# Tuning a nanobody against a Bifidobacterium ATPase

A lone tryptophan sits in a loop beside the mostly helical binding site on the target, an ATPase from Bifidobacterium gallicum. All structures and binding effects described here are predicted by computation, not measured at the bench.

Target sequence: MRYEVYFIFDRGQQLEGIVFIELLRRGYQVHVGRMGSTEIDFVAERGQQRWYIQVTWSMANEVTRERELAPLRQITDAFPRLVLTMDRTDVGTGVTADGIQIMHAVDWLLGEGTLPGQY

Starting nanobody: QVQLQESGGGLVQAGGSLRLSCKASGITISDANMTWYRQAPGKERELVALIIGEDYTATVDSVKGRFTISRDNVQNTVYLEMNNLKPEDTAVYYCNAIDNRTRRYYWGQGTQVTVSS

Predicted structure:
Amino acid sequence: MRYEVYFIFDRGQQLEGIVFIELLRRGYQVHVGRMGSTEIDFVAERGQQRWYIQVTWSMANEVTRERELAPLRQITDAFPRLVLTMDRTDVGTGVTADGIQIMHAVDWLLGEGTLPGQY
Amino acid sequence: QVQLQESGGGLVQAGGSLRLSCKASGITISDANMTWYRQAPGKERELVALIIGEDYTATVDSVKGRFTISRDNVQNTVYLEMNNLKPEDTAVYYCNAIDNRTRRYYWGQGTQVTVSS
Repeated sequence: MRYEVYFIFDRGQQLEGIVFIELLRRGYQVHVGRMGSTEIDFVAERGQQRWYIQVTWSMANEVTRERELAPLRQITDAFPRLVLTMDRTDVGTGVTADGIQIMHAVDWLLGEGTLPGQY
Repeated sequence: QVQLQESGGGLVQAGGSLRLSCKASGITISDANMTWYRQAPGKERELVALIIGEDYTATVDSVKGRFTISRDNVQNTVYLEMNNLKPEDTAVYYCNAIDNRTRRYYWGQGTQVTVSS
């Protein structure tokens, strides 16, 4: 698969790059995450805290929604799980029934503060 | 070699306008994520404006309606149009580029904007 073709048509990947730079600017250590056979966009760490982050343009489509959420559902530790999305309708109440937090990506990028957590 | 050259800063009276430019070389801006950051004296660098894809733009609330980010793919240049400037806009403004193909990122050296009251 050619990187250039995939990247040109995937605005979610473009958004990932901006989120990555802002995580670094805010002082997080950031890894591209693999959890067994599952990929997570970012694992962000600072001190003893860890966040699992998926970044997407939209997940209004059910297939896309499952693709974004499924990796986060496989995580067995108690660290927070977060989706950053460009589609405000994805946010809903801000959390799924199983505790995955959902925020608008630009609100996070342009807002203050730390990643949401279990504090 | 990728280089980002900011220009257009300067001293301006409150209420005035400036247009910042970020001319890129060694990278094609249509294949990159382009953002503007700023750093005011004594503060952390903060994101001011972004473009994602062809046409999605956003700015931080404190400059909403006053600042506009745009790009010219022919000139390989990103702009920040700043209107109705206020003293709190005083900062060094930085251009950031992320090459979407290589995932490498680059900062410009910054351009000073000083707004007097």

Residues are numbered sequentially along each chain, not by an antibody scheme. The nanobody's variable loops (CDRs) and framework meet the target's helical stretch from Q14 to R25, and CDR2 also reaches the tryptophan, W57. Each trial makes swaps in the parent, the best nanobody so far.

## Trial 1: M34L/N100W

M34 in CDR1 has no stable target contact, while N100 in CDR3 rests against target F7. The pair ranks higher and becomes the parent. L34 likewise has no lasting contact, and W100 lies against target Q14. Either that contact or altered packing within the nanobody could be responsible.

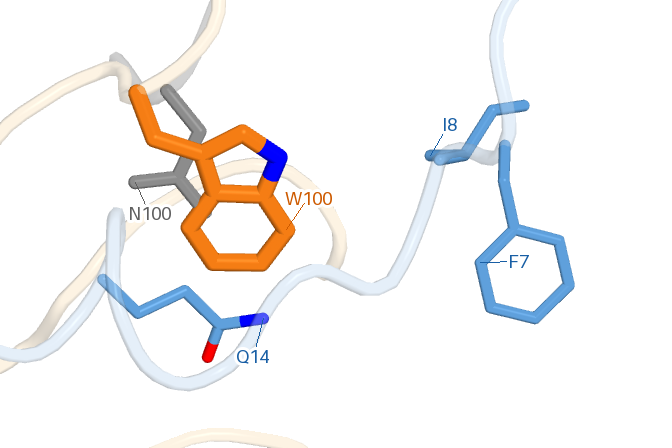
N100W near target F7, I8 and Q14, with the old side chain gray, the new one orange and target residues blue. Only one of the repeated predictions is pictured each time, with dashes for its possible hydrogen bonds; a bond that most other predictions lack is treated as absent in the text.

## Trial 2: N33S/W100N

N33 in CDR1 hydrogen-bonds to the backbone of target Q14 and touches Q14 and I18; the binder's W100 also meets Q14. These swaps are predicted to boost binding greatly and are kept. S33 retains the bond and sits against target Q14 and G17, the restored N100 meets target Q13, and binder N96 and W107 reach target I21. A small serine opposite glycine may let the helix settle closer, though its effect is not isolated.

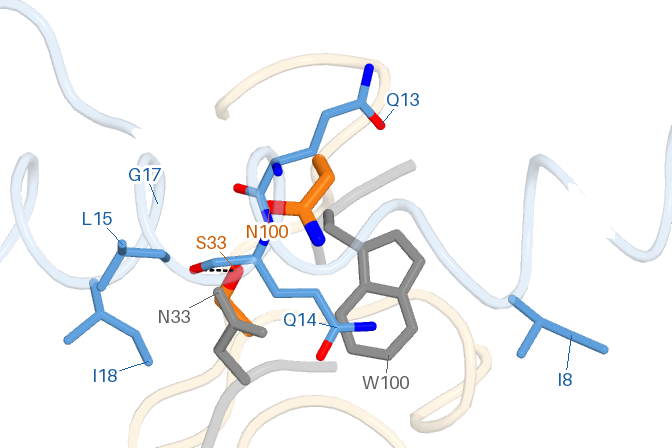
N33S/W100N beside target Q13, Q14, G17 and I18.

## Trial 3: I52Y/Y56L

In CDR2, I52 nestles among target R11, L15, I18 and W57, while Y56 covers target W57, M86 and V106. The variant ranks far lower and is dropped. No reliable bound arrangement emerges, so new contacts cannot be read. Tyrosine may be too bulky for the space isoleucine fills.

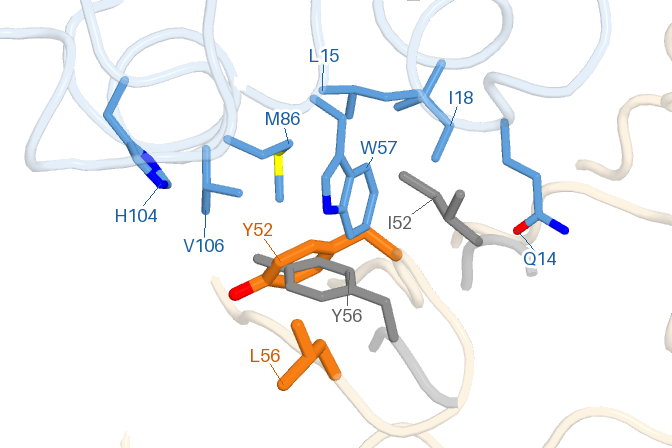
I52Y/Y56L with target L15, I18, W57, M86 and V106.

## Trial 4: Y56F/T59I

Y56 lies across target W57, M86 and V106, and T59, also in CDR2, grazes target L110. This change is expected to hurt, so the parent stays. Both new residues keep the same partners, while binder S33 shifts from target G17 to I18 and binder R45 leans on target R25. Each swap removes a hydroxyl, but the contacts offer no clear cause.

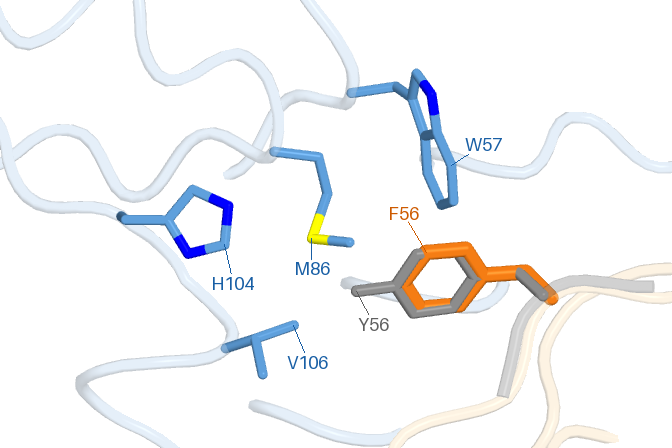
Y56F beside target W57, M86, H104 and V106.

## Trial 5: T35I/N100D

T35 in CDR1 touches target I18, and N100 touches target Q13. Together the swaps are predicted to diminish binding sharply, and neither is kept. I35 still meets target I18 and D100 hydrogen-bonds to target Q14. However, binder S33 loses its packing against Q14 and G17, and framework E44 loses its salt bridge to target R25. Added bulk or charge may displace the helix, outweighing contacts gained elsewhere.

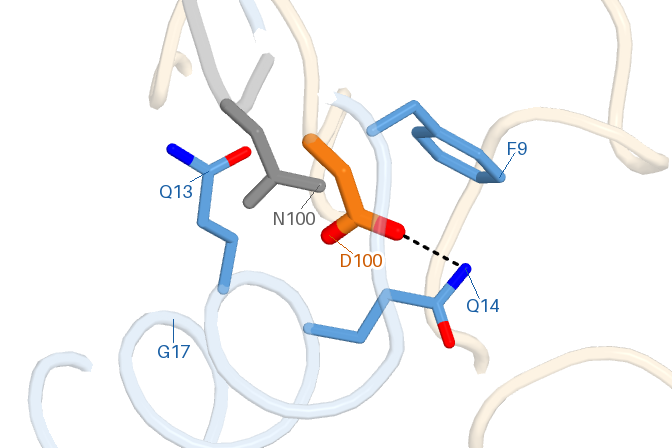
N100D with target F9, Q13, Q14 and G17.

## Trial 6: N96W/N100Q

CDR3 residues N96 and N100 contact target I21 and Q13, respectively. The result ranks lower and is set aside. Q100 spans target Q13 and Q14, and W96 meets target I21, but framework W107 no longer does. The large indole may crowd out its neighbor.

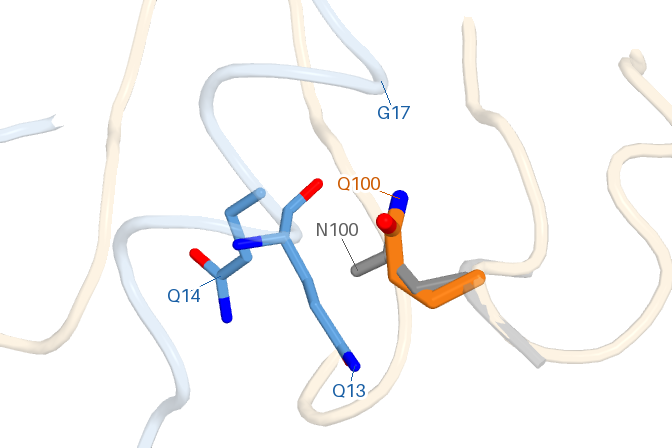
N100Q near target Q13, Q14 and G17.

## Trial 7: I52V/T59S

I52 fits between target R11, L15, I18 and W57; T59 only brushes target L110. Shortening both is expected to hurt, and the parent stands. V52 keeps target R11 and W57 but loses L15 and I18, while S59 remains marginal. The lost hydrophobic packing is the likelier cause.

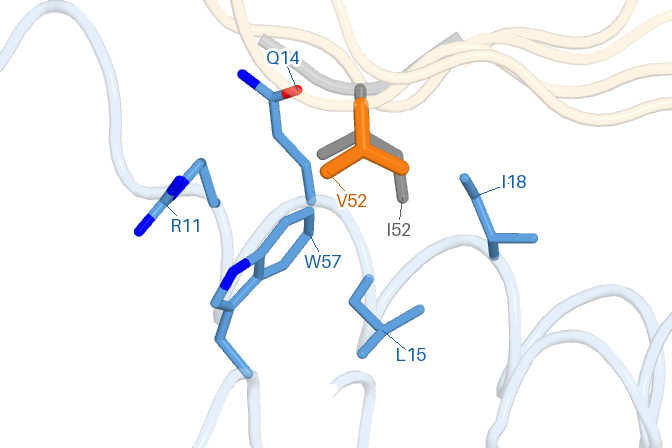
I52V among target R11, L15, I18 and W57.

## Trial 8: D31T/I98V

D31 in CDR1 has no consistent target partner, and I98 in CDR3 lies over target G17 and I21. The swaps are predicted to boost binding, making this the new parent. T31 skims target Q14, and V98 keeps isoleucine's partners. Removing a charge or trimming bulk against the helix could help, but the contacts change too little to say which.

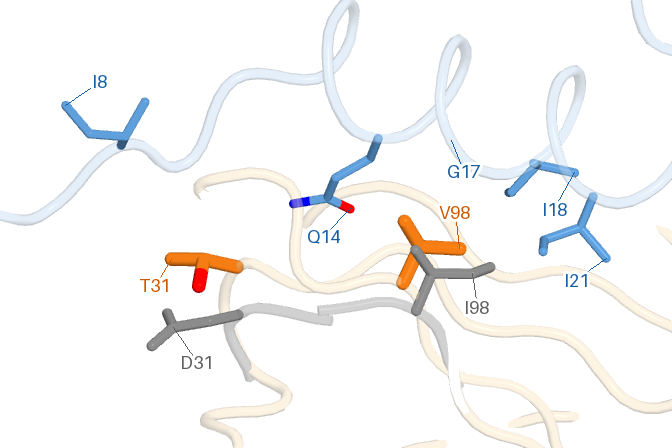
D31T/I98V with target Q14, G17, I18 and I21.

## Trial 9: T31I/R103S

T31 lightly contacts target Q14, while R103 in CDR3 forms a salt bridge with target E16. The rank hardly moves, so the parent is retained. I31 grazes target Y6, D10 and Q14, and S103 trades the bridge for faint contact with target F20. The charge pair may contribute little, as is common where water competes.

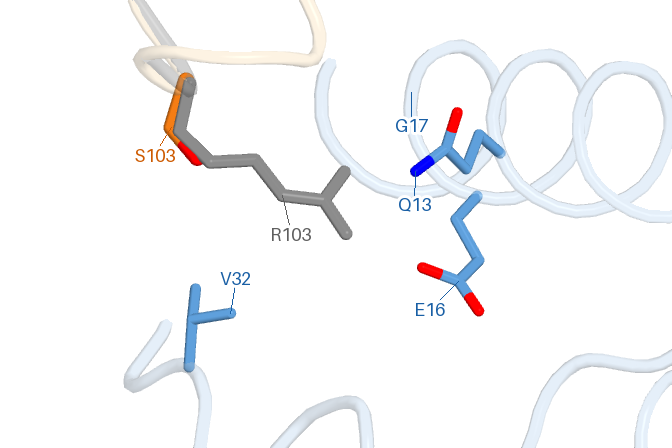
R103S near target Q13, E16, G17 and V32.

## Trial 10: T31I/R101Y

T31 brushes target Q14, and R101 in CDR3 holds no lasting contact. Predicted binding is essentially unchanged, and the swaps are left behind. I31 also just reaches target Q14, while Y101 finds no steady partner. Neither seems to bury much of its hydrophobic surface.

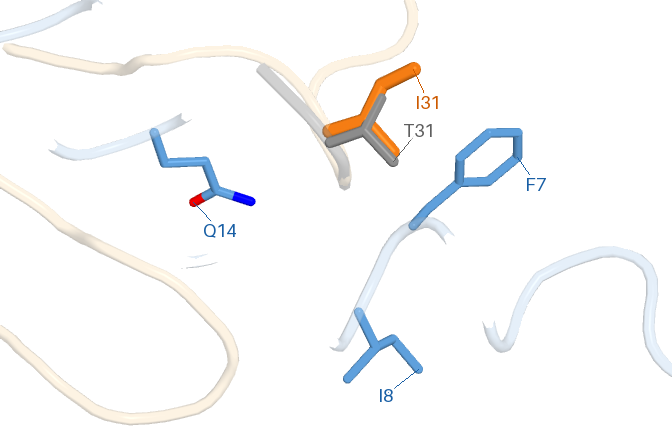
T31I beside target F7, I8 and Q14.

## Trial 11: G53A/Y56V

G53 in CDR2 hydrogen-bonds through its backbone to target Q14, and Y56 spans target W57, M86 and V106. This variant ranks level with the parent, which stays. A53 preserves the bond and adds target R11, whereas V56 retains only target W57. Binder T31 and I52 pick up packing with target D10 and Q14, respectively, so gains may offset the missing ring.

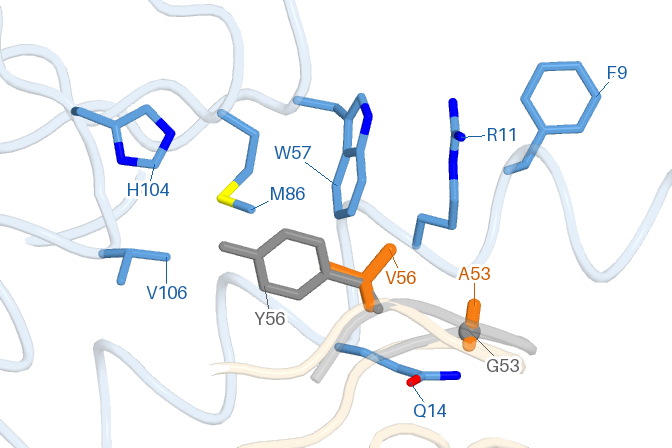
G53A/Y56V with target R11, Q14, W57, M86 and V106.

## Trial 12: T31R/N96R

T31 sits at the fringe of target Q14, and N96 rests on target I21. The arginines are expected to hurt badly and are discarded. R31 skims target D10; R96 meets target I21, while binder W107 again loses that contact. A long, charged side chain probably suits this hydrophobic spot poorly, though R31 may share the blame.

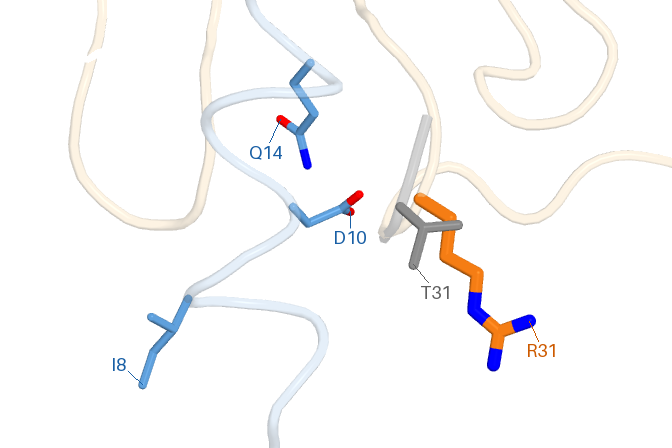
T31R near target I8, D10 and Q14.

## Trial 13: S30R/N100A

S30 in CDR1 grazes target Q14, and in this parent N100 only brushes target Q13, Q14 and G17. The pair is expected to be neutral and is not adopted. R30 makes a backbone hydrogen bond to target Q14, and A100 keeps faint contact with target Q13. The asparagine side chain appears dispensable here.

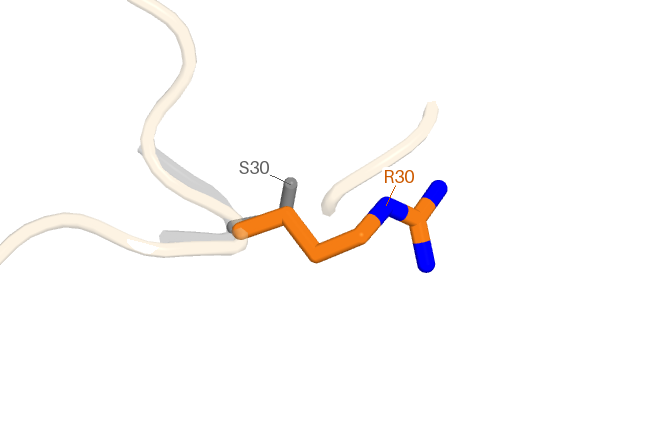
S30R, with no target residue near enough to draw.

## Trial 14: S30H/V98F

S30 has glancing contact with target Q14, while V98 covers target G17 and I21. Predicted binding holds steady, and the parent remains. H30 bonds through its backbone to target Q14, and F98 adds target F20 to valine's partners. There seems to be room for a phenyl ring, but no clear reward.

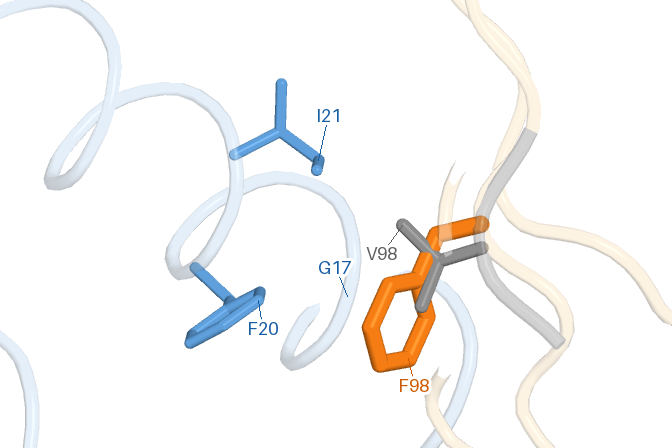
V98F against target G17, F20 and I21.

## Trial 15: S30I/R101Q

S30 just reaches target Q14, and R101 lacks a regular partner. The design ranks about the same and is not carried forward. I30 skims target F7 and Q14, and Q101 skims target Q13. Both positions are probably too peripheral to matter much.

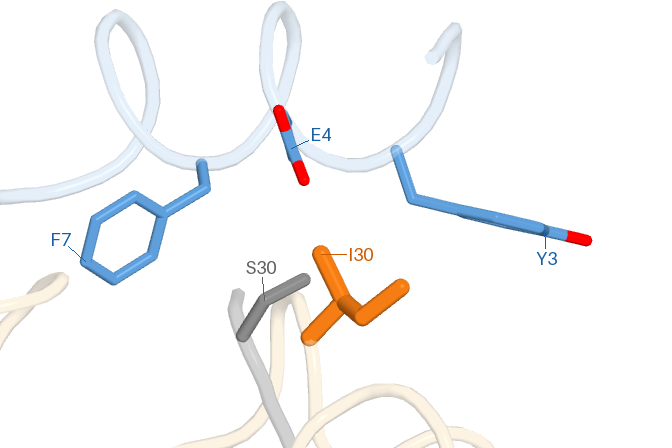
S30I with target Y3, E4 and F7.

## Trial 16: T59R/R103Y

T59 brushes target L110, and R103 pairs with the charge of target E16. The swaps are expected neither to help nor to hurt, leaving the parent in place. R59 stays marginal. Y103 hydrogen-bonds to target E16 and lies against F20, V32 and F42, perhaps an even exchange for the salt bridge.

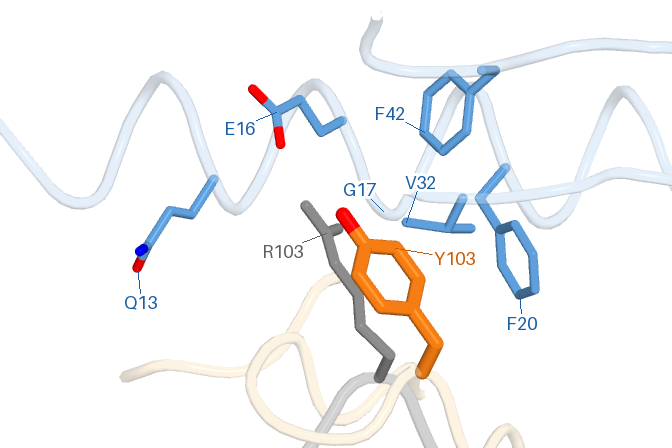
R103Y among target E16, F20, V32 and F42.

## Trial 17: N96Y/V98W

N96 and V98 both touch target I21, with V98 also over target G17. The aromatic pair is predicted to diminish binding and is dropped. Those contacts persist, W98 adds target F20, and binder E54 gains target F7, so contacts alone do not explain the decline. Crowding is plausible, since every larger residue tried at binder position 96 accompanies a loss.

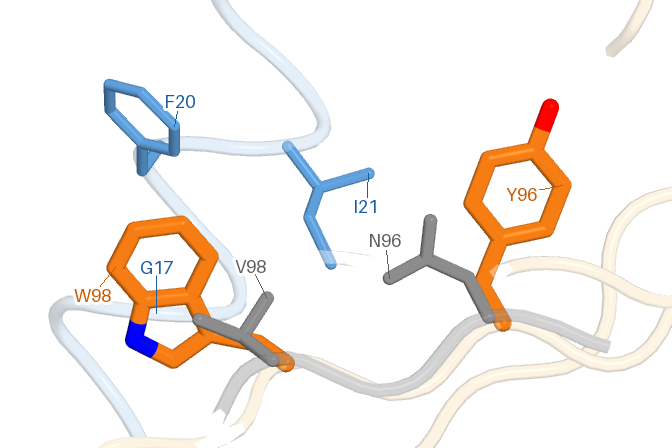
N96Y/V98W beside target G17, F20 and I21.

## The resulting design

The best design comes from trial 8. It carries D31T/N33S/M34L/I98V, ranks far higher than the start, and has a confidently predicted interface.

Final nanobody: QVQLQESGGGLVQAGGSLRLSCKASGITISTASLTWYRQAPGKERELVALIIGEDYTATVDSVKGRFTISRDNVQNTVYLEMNNLKPEDTAVYYCNAVDNRTRRYYWGQGTQVTVSS

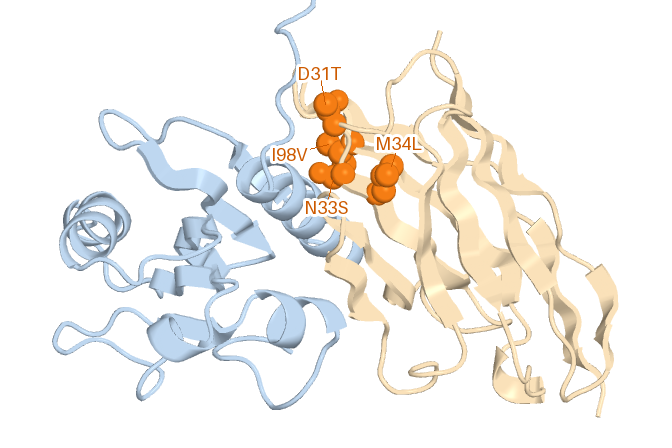
The final complex, with the target pale blue, the binder pale orange and side chains that differ from the start as orange spheres.

## What this target wants from a binder

The predictions favor compact side chains against the target helix from Q14 to I21. On the binder, that means serine at 33 to bond with the helix backbone, threonine at 35, asparagine at 96 and valine at 98, where phenylalanine also appears tolerated. Isoleucine at 52 suits the hydrophobic space between target L15, I18 and W57. Binder Y56 covers the adjoining patch, although valine does about as well alongside G53A.

Unvaried binder residues complete the modelled interface. Aromatic Y37, Y105 and W107 surround target I21, Y37 hydrogen-bonds to target E22, acidic E44 pairs with target R25, and L47 covers target L109 and L110.

The predictions disfavor enlarging binder position 96, resizing 52, and the pairs T35I/N100D and Y56F/T59I, while swaps at 30, 101 and 103 bring no evident gain. Because every swap comes with a partner, these single-position preferences remain inferences. Overall, the predictions favor preserving a close fit along the helix over adding contacts at its edges.